Q: The target is mouse SLAM family member 6, its Ig-like V-type domain: SSDPQLMNGVLGESAVLPLKLPAGKIANIIIWNYEWEASQVTALVINLSNPESPQIMNTDVKKRLNITQSYSLQISNLTMADTGSYTAQITTKDS
The starting nanobody, numbered sequentially along the chain, is: DVQLVESGGGLVQPGGSLRLSCAASESIFKGNVMAWYRQGPGEQRELVAVILPDNEPLYADSVKGRFTISRDNAKNMVYLLMSNLRPEDTAVYYCNRAGPRPWGQGTQVTVSS

The predicted pose of the binder on its target:
Amino acid sequence: SSDPQLMNGVLGESAVLPLKLPAGKIANIIIWNYEWEASQVTALVINLSNPESPQIMNTDVKKRLNITQSYSLQISNLTMADTGSYTAQITTKDS
Amino acid sequence: DVQLVESGGGLVQPGGSLRLSCAASESIFKGNVMAWYRQGPGEQRELVAVILPDNEPLYADSVKGRFTISRDNAKNMVYLLMSNLRPEDTAVYYCNRAGPRPWGQGTQVTVSS
């Protein structure tokens, strides 16, 4: 297991939450979850079956979410409502 | 108060089919992305398939074309239809919202001749 990483943002700016992909692995599906006060929602589901054309399957929880080239989570135009815990689940292609 | 109940597992020959069912509490199911995971002997739990609230599915490469995930939003049920089963599909299968907790007991699928 790993310790959570504390990230602080500035209201109205963007934050990038890093994705920790195991070395030598190619991601297939990435799921970003958001949790605050025991409520948990799926923020983004990312289909990487074709890495040249990633499909972001947004769950419409937070419209200001996107991914970087490295599939880290980007949150634009930060507000206090963005406070919480963000976690990623990664499935790799090395079956 | 039972949050997740997986069922439908069993012993099946290679090439066979099984349909897994998952009954979830409303608090787990409503409005959430749901998923099936599996854990084989000595392995970490891995994601198998995802189903969004609007019924859009997504599959791990290892099962694409063989497995079908579906959901019944009125009954808080998730299903996994597994076809053309292979020995490497042997695992305990778990359903959940697509998050880290909670976990049910799972249902054992064994593919062996």
């Amino acid at each position: 297991s790993s310790d959570p990483q504390l990230m602080n943002g500035v209201l109205g700016e963007s934050a990038v939450l890093p994705l920790k992909l195991p070395a030598g692995k190619i991601a297939n599906i990435i799921i970003w979850n958001y949790e605050w006060e025991a409520s948990q929602v799926t923020a983004l589901v990312i289909n990487l079956s074709n890495p040249e054309s990633p499909q972001i399957m947004n769950t419409d929880v937070k419209k200001r979410l996107n991914i970087t080239q490295s599939y880290s989570l980007q949150i634009s135009n930060l507000t206090m409502a963005d406070t919480g815990s963000y976690t990623a689940q990664i499935t790799t292609k090395d079956s | 108060d039972v949050q997740l109940v997986e069922s439908g597992g069993g012993l099946v020959q290679p090439g066979g089919s099984l349909r897994l069912s998952c009954a979830a509490s409303e608090s787990i199911f409503k409005g959430n992305v749901m998923a099936w995971y599996r854990q084989g002997p000595g392995e970490q739990r891995e994601l198998v398939a995802v189903i969004l609230p609007d019924n859009e599915p997504l599959y791990a490469d290892s099962v694409k074309g063989r497995f079908t995930i579906s959901r019944d939003n009125a009954k808080n049920m998730v299903y996994l239809l597994m076809s053309n089963l292979r020995p490497e599909d042997t695992a305990v299968y778990y359903c959940n919202r697509a998050g880290p907790r909670p976990w049910g007991q799972g249902t054992q699928v064994t593919v062996s001749s």

A: All structures and effects described here come from computation, not from experiment.

Q: In the first round, does the nanobody lose affinity with tyrosine in place of Glu56 and aspartate in place of Ala98?

A: Yes, a large loss is predicted. Glu56 in CDR2 hydrogen-bonds to target Gln55, while Ala98 in CDR3 rests on target Ile31 and makes backbone hydrogen bonds to target Asn33 and Gln89. The variant has no reliable pose, though burying a charge beside Ile31 could be costly. The starting design remains the template, meaning the best design so far.

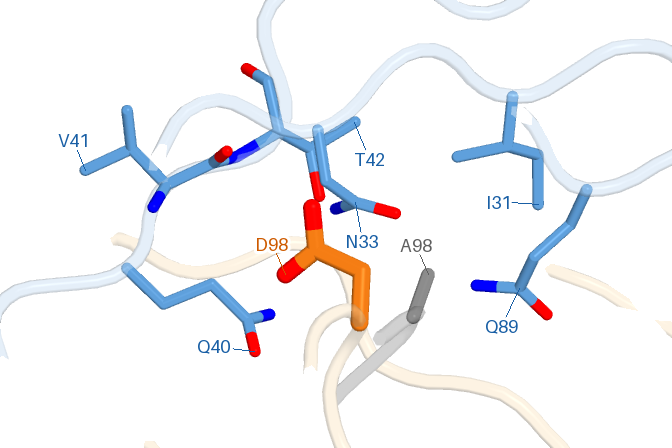
Aspartate in place of Ala98, overlaid on the earlier pose near target Ile31, Asn33 and Gln89, with the old side chain gray, the new orange and the target blue. Throughout, dashed lines are the polar contacts of just the one model drawn; some don't hold up in repeat predictions, and the text doesn't count them.

Q: Do aspartate in place of Asn32 and lysine in place of Arg101 reduce affinity?

A: Yes, sharply, by prediction. Asn32 in CDR1 has no stable contact, but Arg101 in CDR3 forms a salt bridge with target Glu35. Lysine keeps the charge, yet no dependable pose emerges, so the cause is unclear.

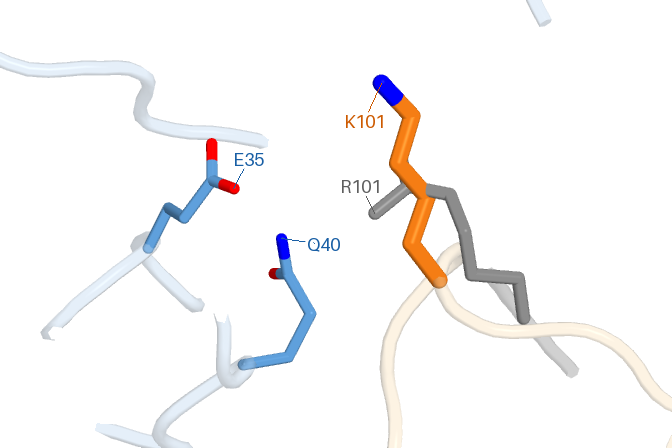
Lysine in place of Arg101, near target Glu35 and Gln40.

Q: If the template takes histidine in place of Leu52 and asparagine in place of Ala98, which way does binding move?

A: Far downward, most likely. Leu52 in CDR2 lies against target Met57, so both replacements put polar groups at hydrophobic contacts. That may be the cost, although the variant cannot be placed with confidence.

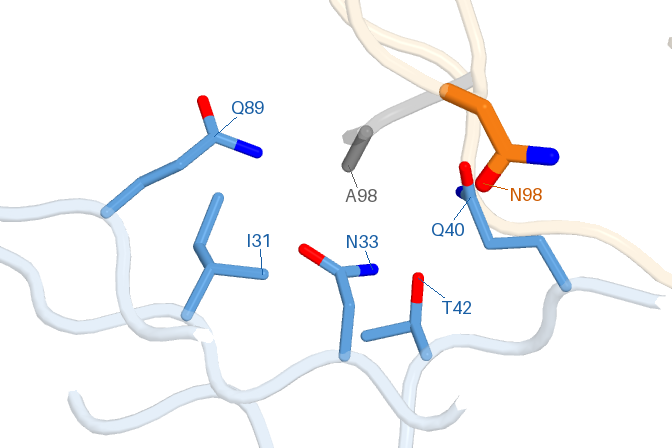
Asparagine in place of Ala98, overlaid on the earlier pose near target Ile31, Asn33 and Thr42.

Q: Could lysine in place of Leu52 and valine in place of Pro57 boost binding?

A: No, predicted binding falls steeply. Pro57 only grazes target Met57, and lysine brings a charge to where leucine packs against that methionine. With no trustworthy pose, this mismatch is only a possible reason.

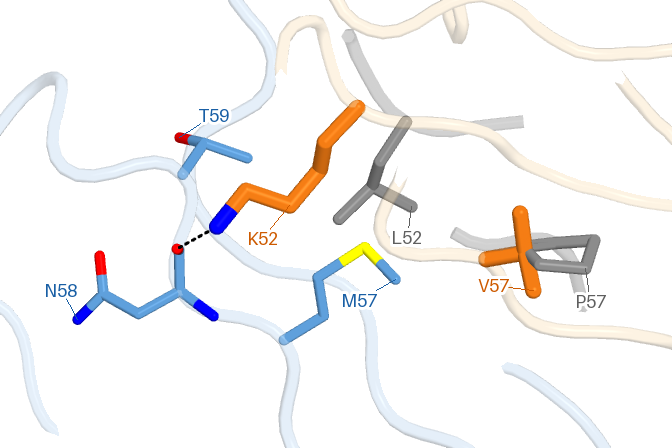
Lysine in place of Leu52 and valine in place of Pro57, near target Met57 and Thr59.

Q: Is affinity lost with lysine in place of Tyr59 and serine in place of Arg101?

A: Yes, a loss is predicted. Position 59 in CDR2 skims target Asn28 and Ile29 with either side chain. Ser101 gives up the salt bridge to target Glu35 and only brushes target Gln40, which seems the likelier cause.

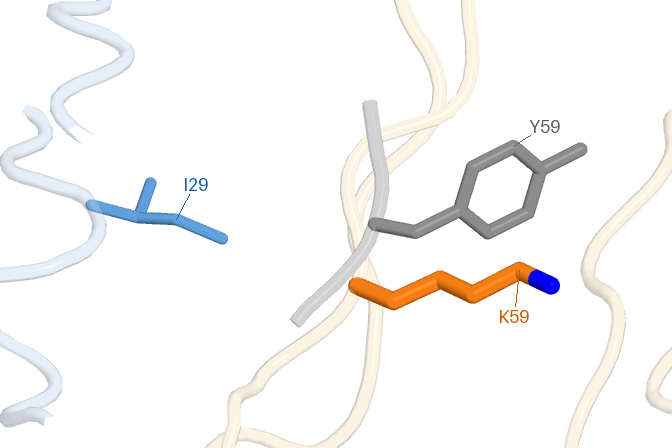
Lysine in place of Tyr59, near target Ile29.

Q: Do tryptophan in place of Tyr59 and threonine in place of Arg101 lower affinity?

A: Yes, greatly, in the model. Threonine cannot supply arginine's salt bridge, and tryptophan adds bulk at a marginal contact. The pose is too uncertain to separate their effects.

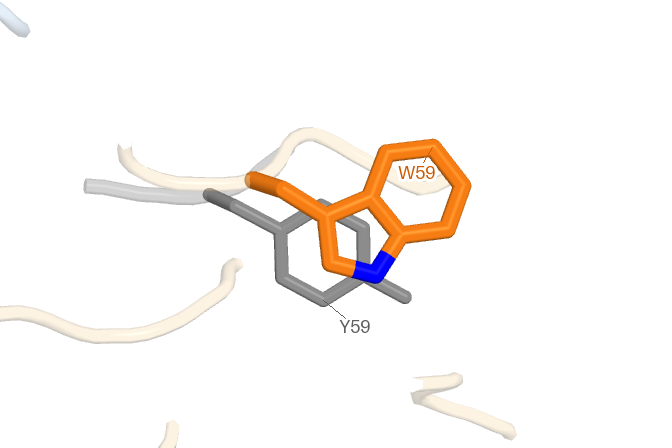
Tryptophan in place of Tyr59, with no target residue close enough to draw.

Q: Where would binding go with tryptophan in place of Leu58 and proline in place of Ala98?

A: Most likely a long way down. Leu58 in CDR2 fits among target Ile29, Asn47 and Met57, where tryptophan may be too large. Proline also lacks the backbone NH that alanine can donate. No convincing pose is available to check either idea.

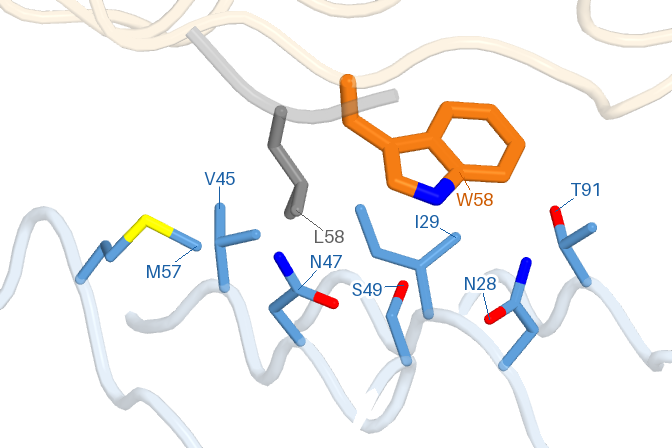
Tryptophan in place of Leu58, near target Ile29, Asn47 and Met57.

Q: Could serine in place of Leu52, with proline in place of Ala98, strengthen binding?

A: No, it likely weakens it. Ser52 still touches target Met57, and Pro98 still meets target Ile31, but the backbone hydrogen bonds to target Asn33 and Gln89 disappear. A new bond from the nanobody's Arg97 to the backbone of target Gln40 apparently does not compensate.

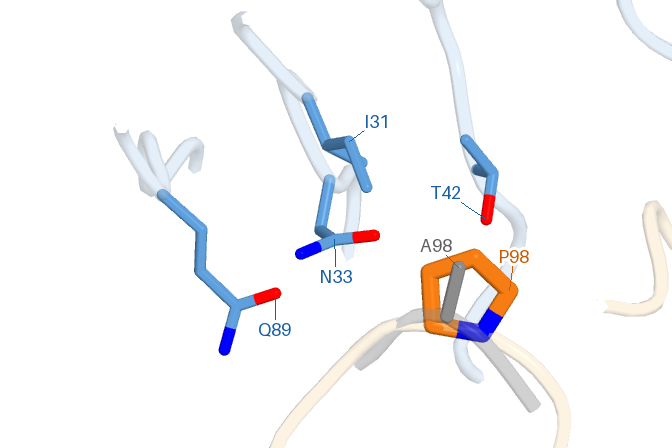
Proline in place of Ala98, near target Ile31, Asn33 and Gln89.

Q: Does a variant with methionine in place of Val50 and histidine in place of Arg97 lose affinity?

A: Yes, it is expected to. Val50 in CDR2 hardly reaches target Ile31, while Arg97 in CDR3 lies along target Gln40. The shorter histidine may miss that contact, but the variant's placement is unreliable.

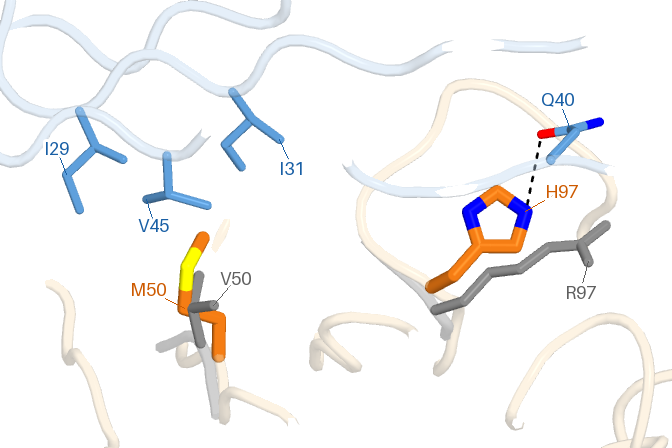
Methionine in place of Val50 and histidine in place of Arg97, near target Ile31 and Gln40.

Q: Do phenylalanine in place of Leu52 and threonine in place of Ala98 reduce affinity?

A: No, they raise predicted affinity, and this becomes the template. Phe52 reaches target Val45 as well as Met57, although the nanobody's Val33 loses touch with target Val45 and Thr59. Thr98 keeps alanine's packing and backbone bonds, and adds hydrogen bonds to target Asn33 and Thr42. Its methyl and hydroxyl seem suited to this partly polar site, but either replacement could account for the gain.

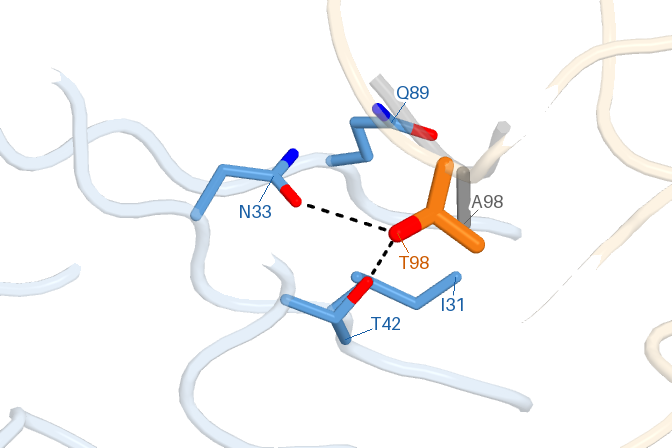
Threonine in place of Ala98, near target Ile31, Asn33, Thr42 and Gln89.

Q: If this template acquires phenylalanine in place of Leu58 and glutamate in place of Gly99, which way does binding move?

A: Steeply downward, by prediction. Gly99 in CDR3 sits lightly by target Asn33, Gln40 and Gln89. Glutamate there might be repelled by target Glu35, or the ring might crowd leucine's site, but no firm pose settles it.

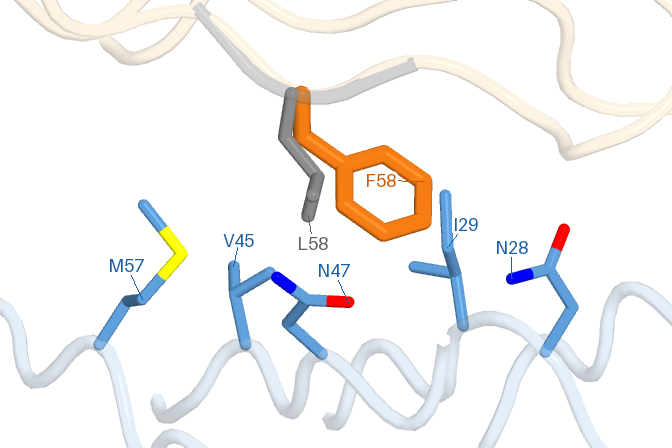
Phenylalanine in place of Leu58, overlaid on the earlier pose near target Ile29, Asn47 and Met57.

Q: Could leucine in place of Phe52 and glycine in place of Arg101 boost binding?

A: No, they likely reduce it. Leu52 keeps target Met57 but loses Val45, and Gly101 has no salt bridge or other lasting contact. The nanobody's Thr98 also loses its backbone bond to target Gln89. Together these losses seem to outweigh a regained bond between its Glu56 and target Gln55.

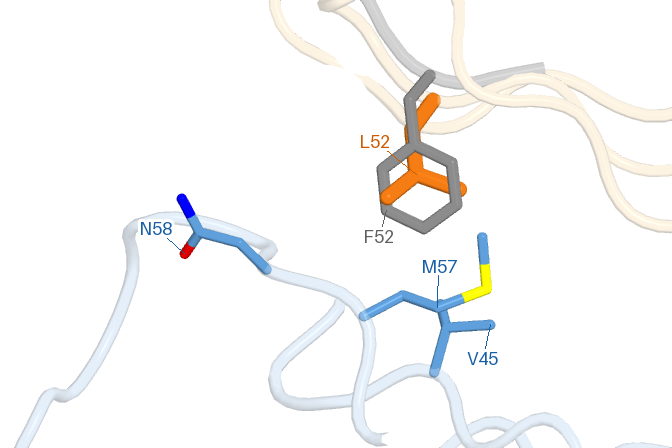
Leucine in place of Phe52, near target Val45 and Met57.

Q: Is affinity lost with tyrosine in place of both Arg101 and Pro102?

A: Yes, the computed loss is large. Tyr101 trades the salt bridge for packing on target Gln40, and position 102 makes no steady contact either way. Thr98 loses its backbone bonds to target Asn33 and Gln89, suggesting that CDR3 shifts.

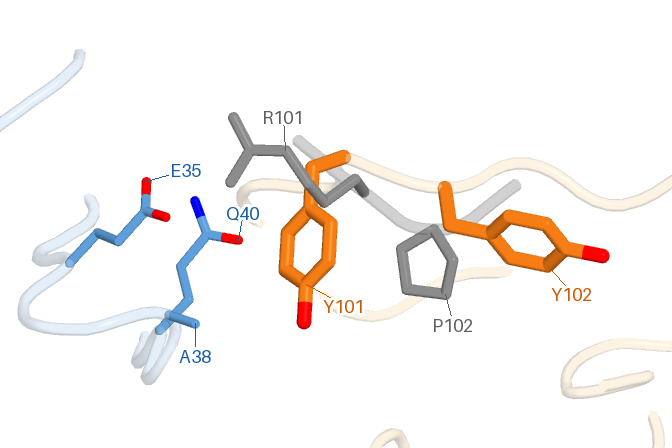
Tyrosine in place of Arg101 and Pro102, near target Glu35 and Gln40.

Q: Do leucine in place of Tyr59 and phenylalanine in place of Gly99 reduce affinity?

A: No, predicted affinity rises, and both pass into the template. Leu59 only skims target Ile29, but Phe99 spreads over target Asn33, Glu35, Gln40 and Val41. The nanobody's Arg97 bonds to the backbone of target Gln40 and its Pro100 meets target Gln89, though Thr98 loses one bond to target Asn33. Covering a surface that glycine left mostly bare is the plausible benefit, but the two replacements are not tested apart.

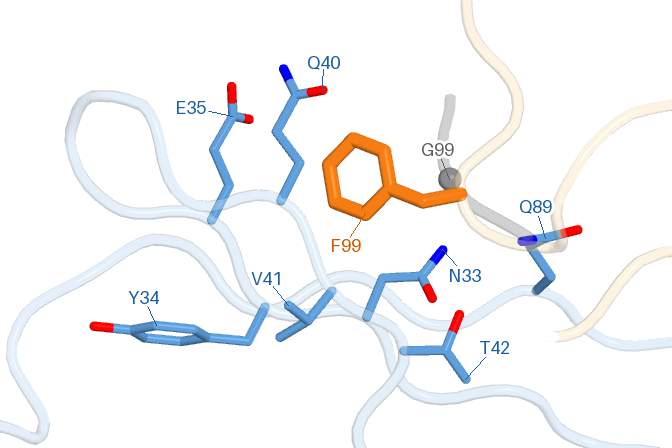
Phenylalanine in place of Gly99, near target Asn33, Glu35, Gln40 and Val41.

Q: Which direction would binding take with methionine in place of Phe52 and arginine in place of Leu58?

A: Far downward, most likely. Met52 keeps target Val45 and Met57. Arg58 gains a hydrogen bond to target Gln55 but leaves Ile29, and the nanobody's framework Lys64 loses its bond to target Ser49. A long, charged side chain seems a poor substitute for leucine's hydrophobic fit.

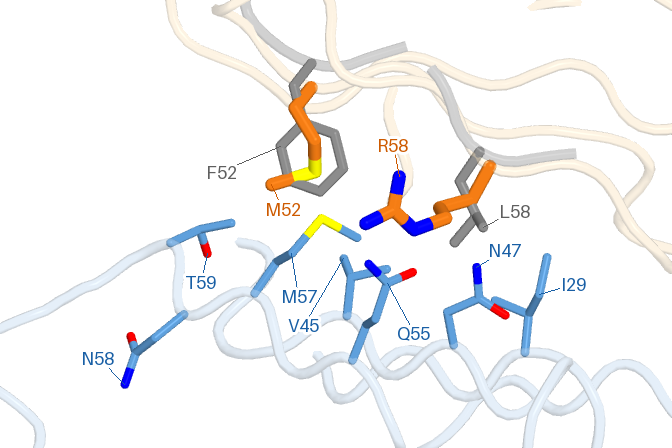
Arginine in place of Leu58 and methionine in place of Phe52, near target Ile29, Val45, Gln55 and Met57.

Q: Could tyrosine in place of both Phe52 and Phe99 enhance binding?

A: No, the model has it weakening. Tyr52 adds a hydrogen bond to the backbone of target Asn58, and Tyr99 adds one to target Glu35. However, Tyr99 leaves target Val41, while Arg97 loses its bond to the target Gln40 backbone and Pro100 leaves target Gln89. The new bonds may not repay the lost contacts and the cost of stripping water from the hydroxyls.

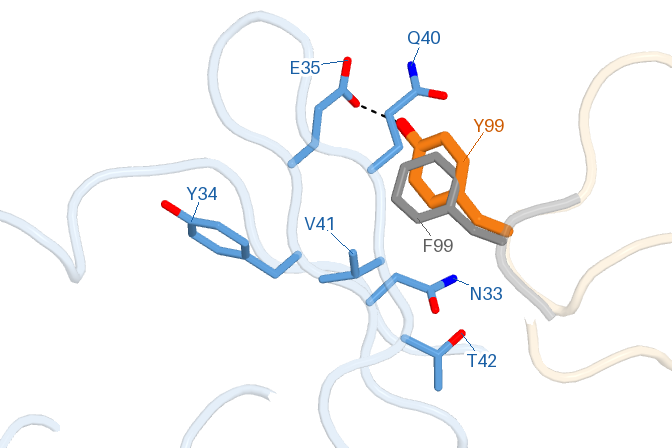
Tyrosine in place of Phe99, near target Asn33, Glu35, Gln40 and Val41.

Q: Does the variant with glycine in place of Phe99 and phenylalanine in place of Pro100 lose affinity?

A: No, it is predicted to gain, and it becomes the template. The ring moves one position along, with Phe100 covering target Asn33, Gln40 and Val41. Thr98 recovers its bond to target Asn33 and the nanobody's Val33 regains contact with target Thr42, while Arg97 loses one bond to target Gln40. Glycine may let the loop present the ring without disturbing Thr98.

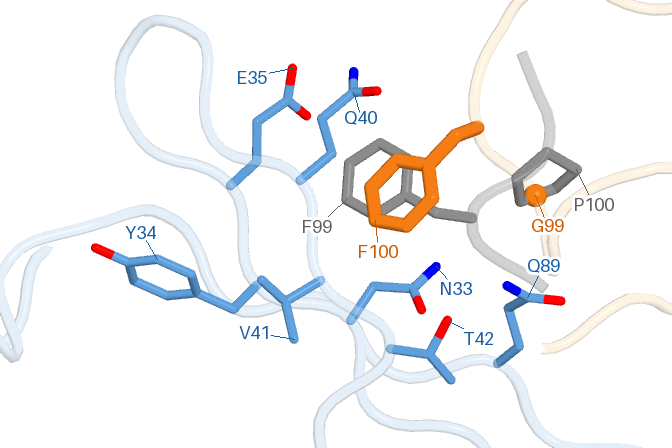
Phenylalanine in place of Pro100 and glycine in place of Phe99, near target Asn33, Gln40 and Val41.

Q: Does tryptophan in place of both Phe52 and Leu58 lower affinity?

A: Yes, by a wide predicted margin. Trp52 keeps target Val45 and Met57 but misses Thr59, which Phe52 reaches in this template. Trp58 adds contacts with target Asn28, Ser49 and Thr91. Meanwhile, the nanobody's framework Leu47 loses target Ile29 and Ile31, and its Asp61 loses a backbone bond to target Asn28, so the added bulk may pry the framework away.

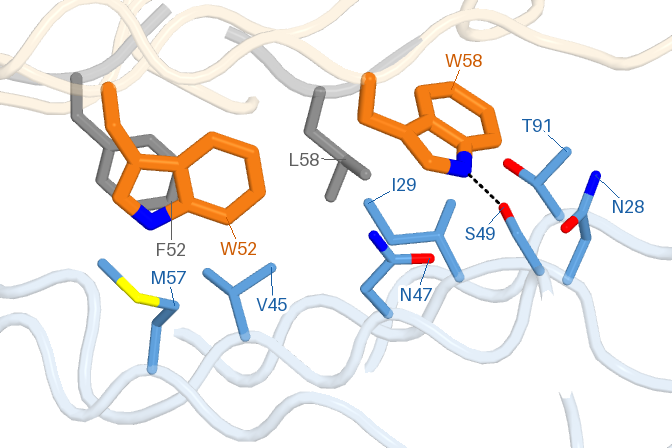
Tryptophan in place of Leu58 and Phe52, near target Ile29, Val45, Ser49 and Met57.

Q: With methionine in place of Val50 and isoleucine in place of Arg97, where would binding go?

A: Sharply down, most likely. Met50 reaches target Ile31 and Val45, but the nanobody's Leu47 loses that same Ile31, and its Asp61 loses hydrogen bonds to target Asn28. Ile97 hardly touches target Gln40 and loses arginine's bond to its backbone. Methionine may simply displace a useful neighbor while CDR3 gives up an anchor.

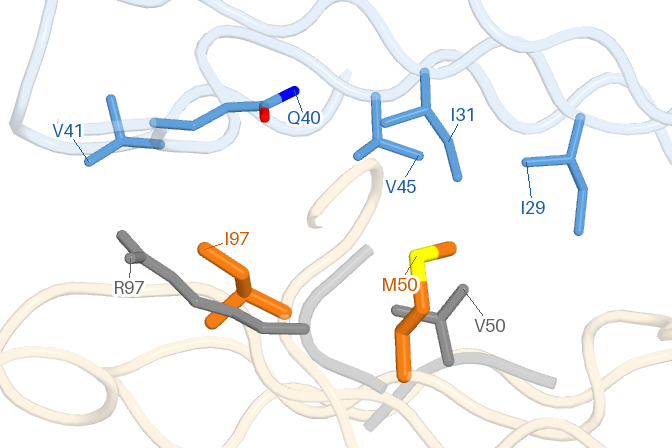
Methionine in place of Val50 and isoleucine in place of Arg97, near target Ile31, Gln40 and Val45.

Q: Which design is best overall?

A: The one carrying Phe52, Leu59, Thr98 and Phe100, with Gly99 restored. It has a confidently modelled interface and is predicted to bind far better than the start.
Its sequence is: DVQLVESGGGLVQPGGSLRLSCAASESIFKGNVMAWYRQGPGEQRELVAVIFPDNEPLLADSVKGRFTISRDNAKNMVYLLMSNLRPEDTAVYYCNRTGFRPWGQGTQVTVSS

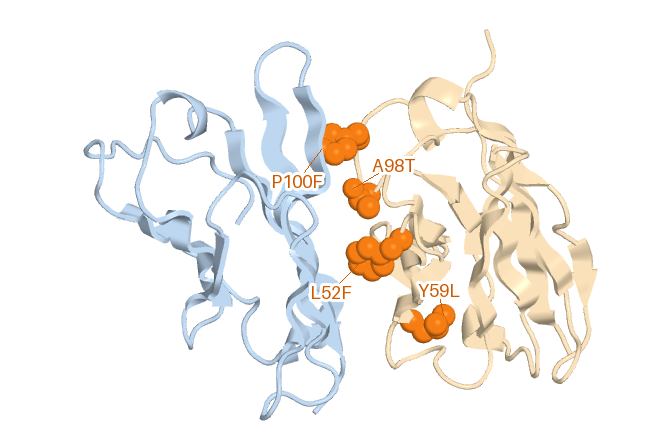
The final complex, with the target pale blue, the nanobody pale orange and side chains that differ from the start as orange spheres.

Q: What does this target want from a binder?

A: The predictions favor hydrophobic side chains of the right size: Phe52 over target Val45, Met57 and Thr59, Leu58 against target Ile29 and Asn47, and Leu47 on target Ile29 and Ile31. In CDR3, they favor a small hydroxyl-bearing residue at 98 with its backbone bonds intact, glycine at 99, and phenylalanine at 100 over target Asn33, Gln40 and Val41.

Polar contacts complete the modelled interface. The nanobody's Tyr37, Glu56, Lys64 and Arg97 bond to target Gln89, Gln55, Ser49 and Gln40, respectively, and its Asp61 engages target Asn28, Ser49 and Lys93. Arg101 also seems worth keeping, since every variant without it fares worse, although its salt bridge is not among the final design's contacts.

The predictions disfavor polar or charged residues at 52, large rings or arginine at 58, methionine at 50, and aspartate, asparagine or proline at 98. Replacements come in pairs throughout, so these preferences are inferences. Added contacts appear to help most when they leave the framework packing and the CDR3 backbone bonds in place.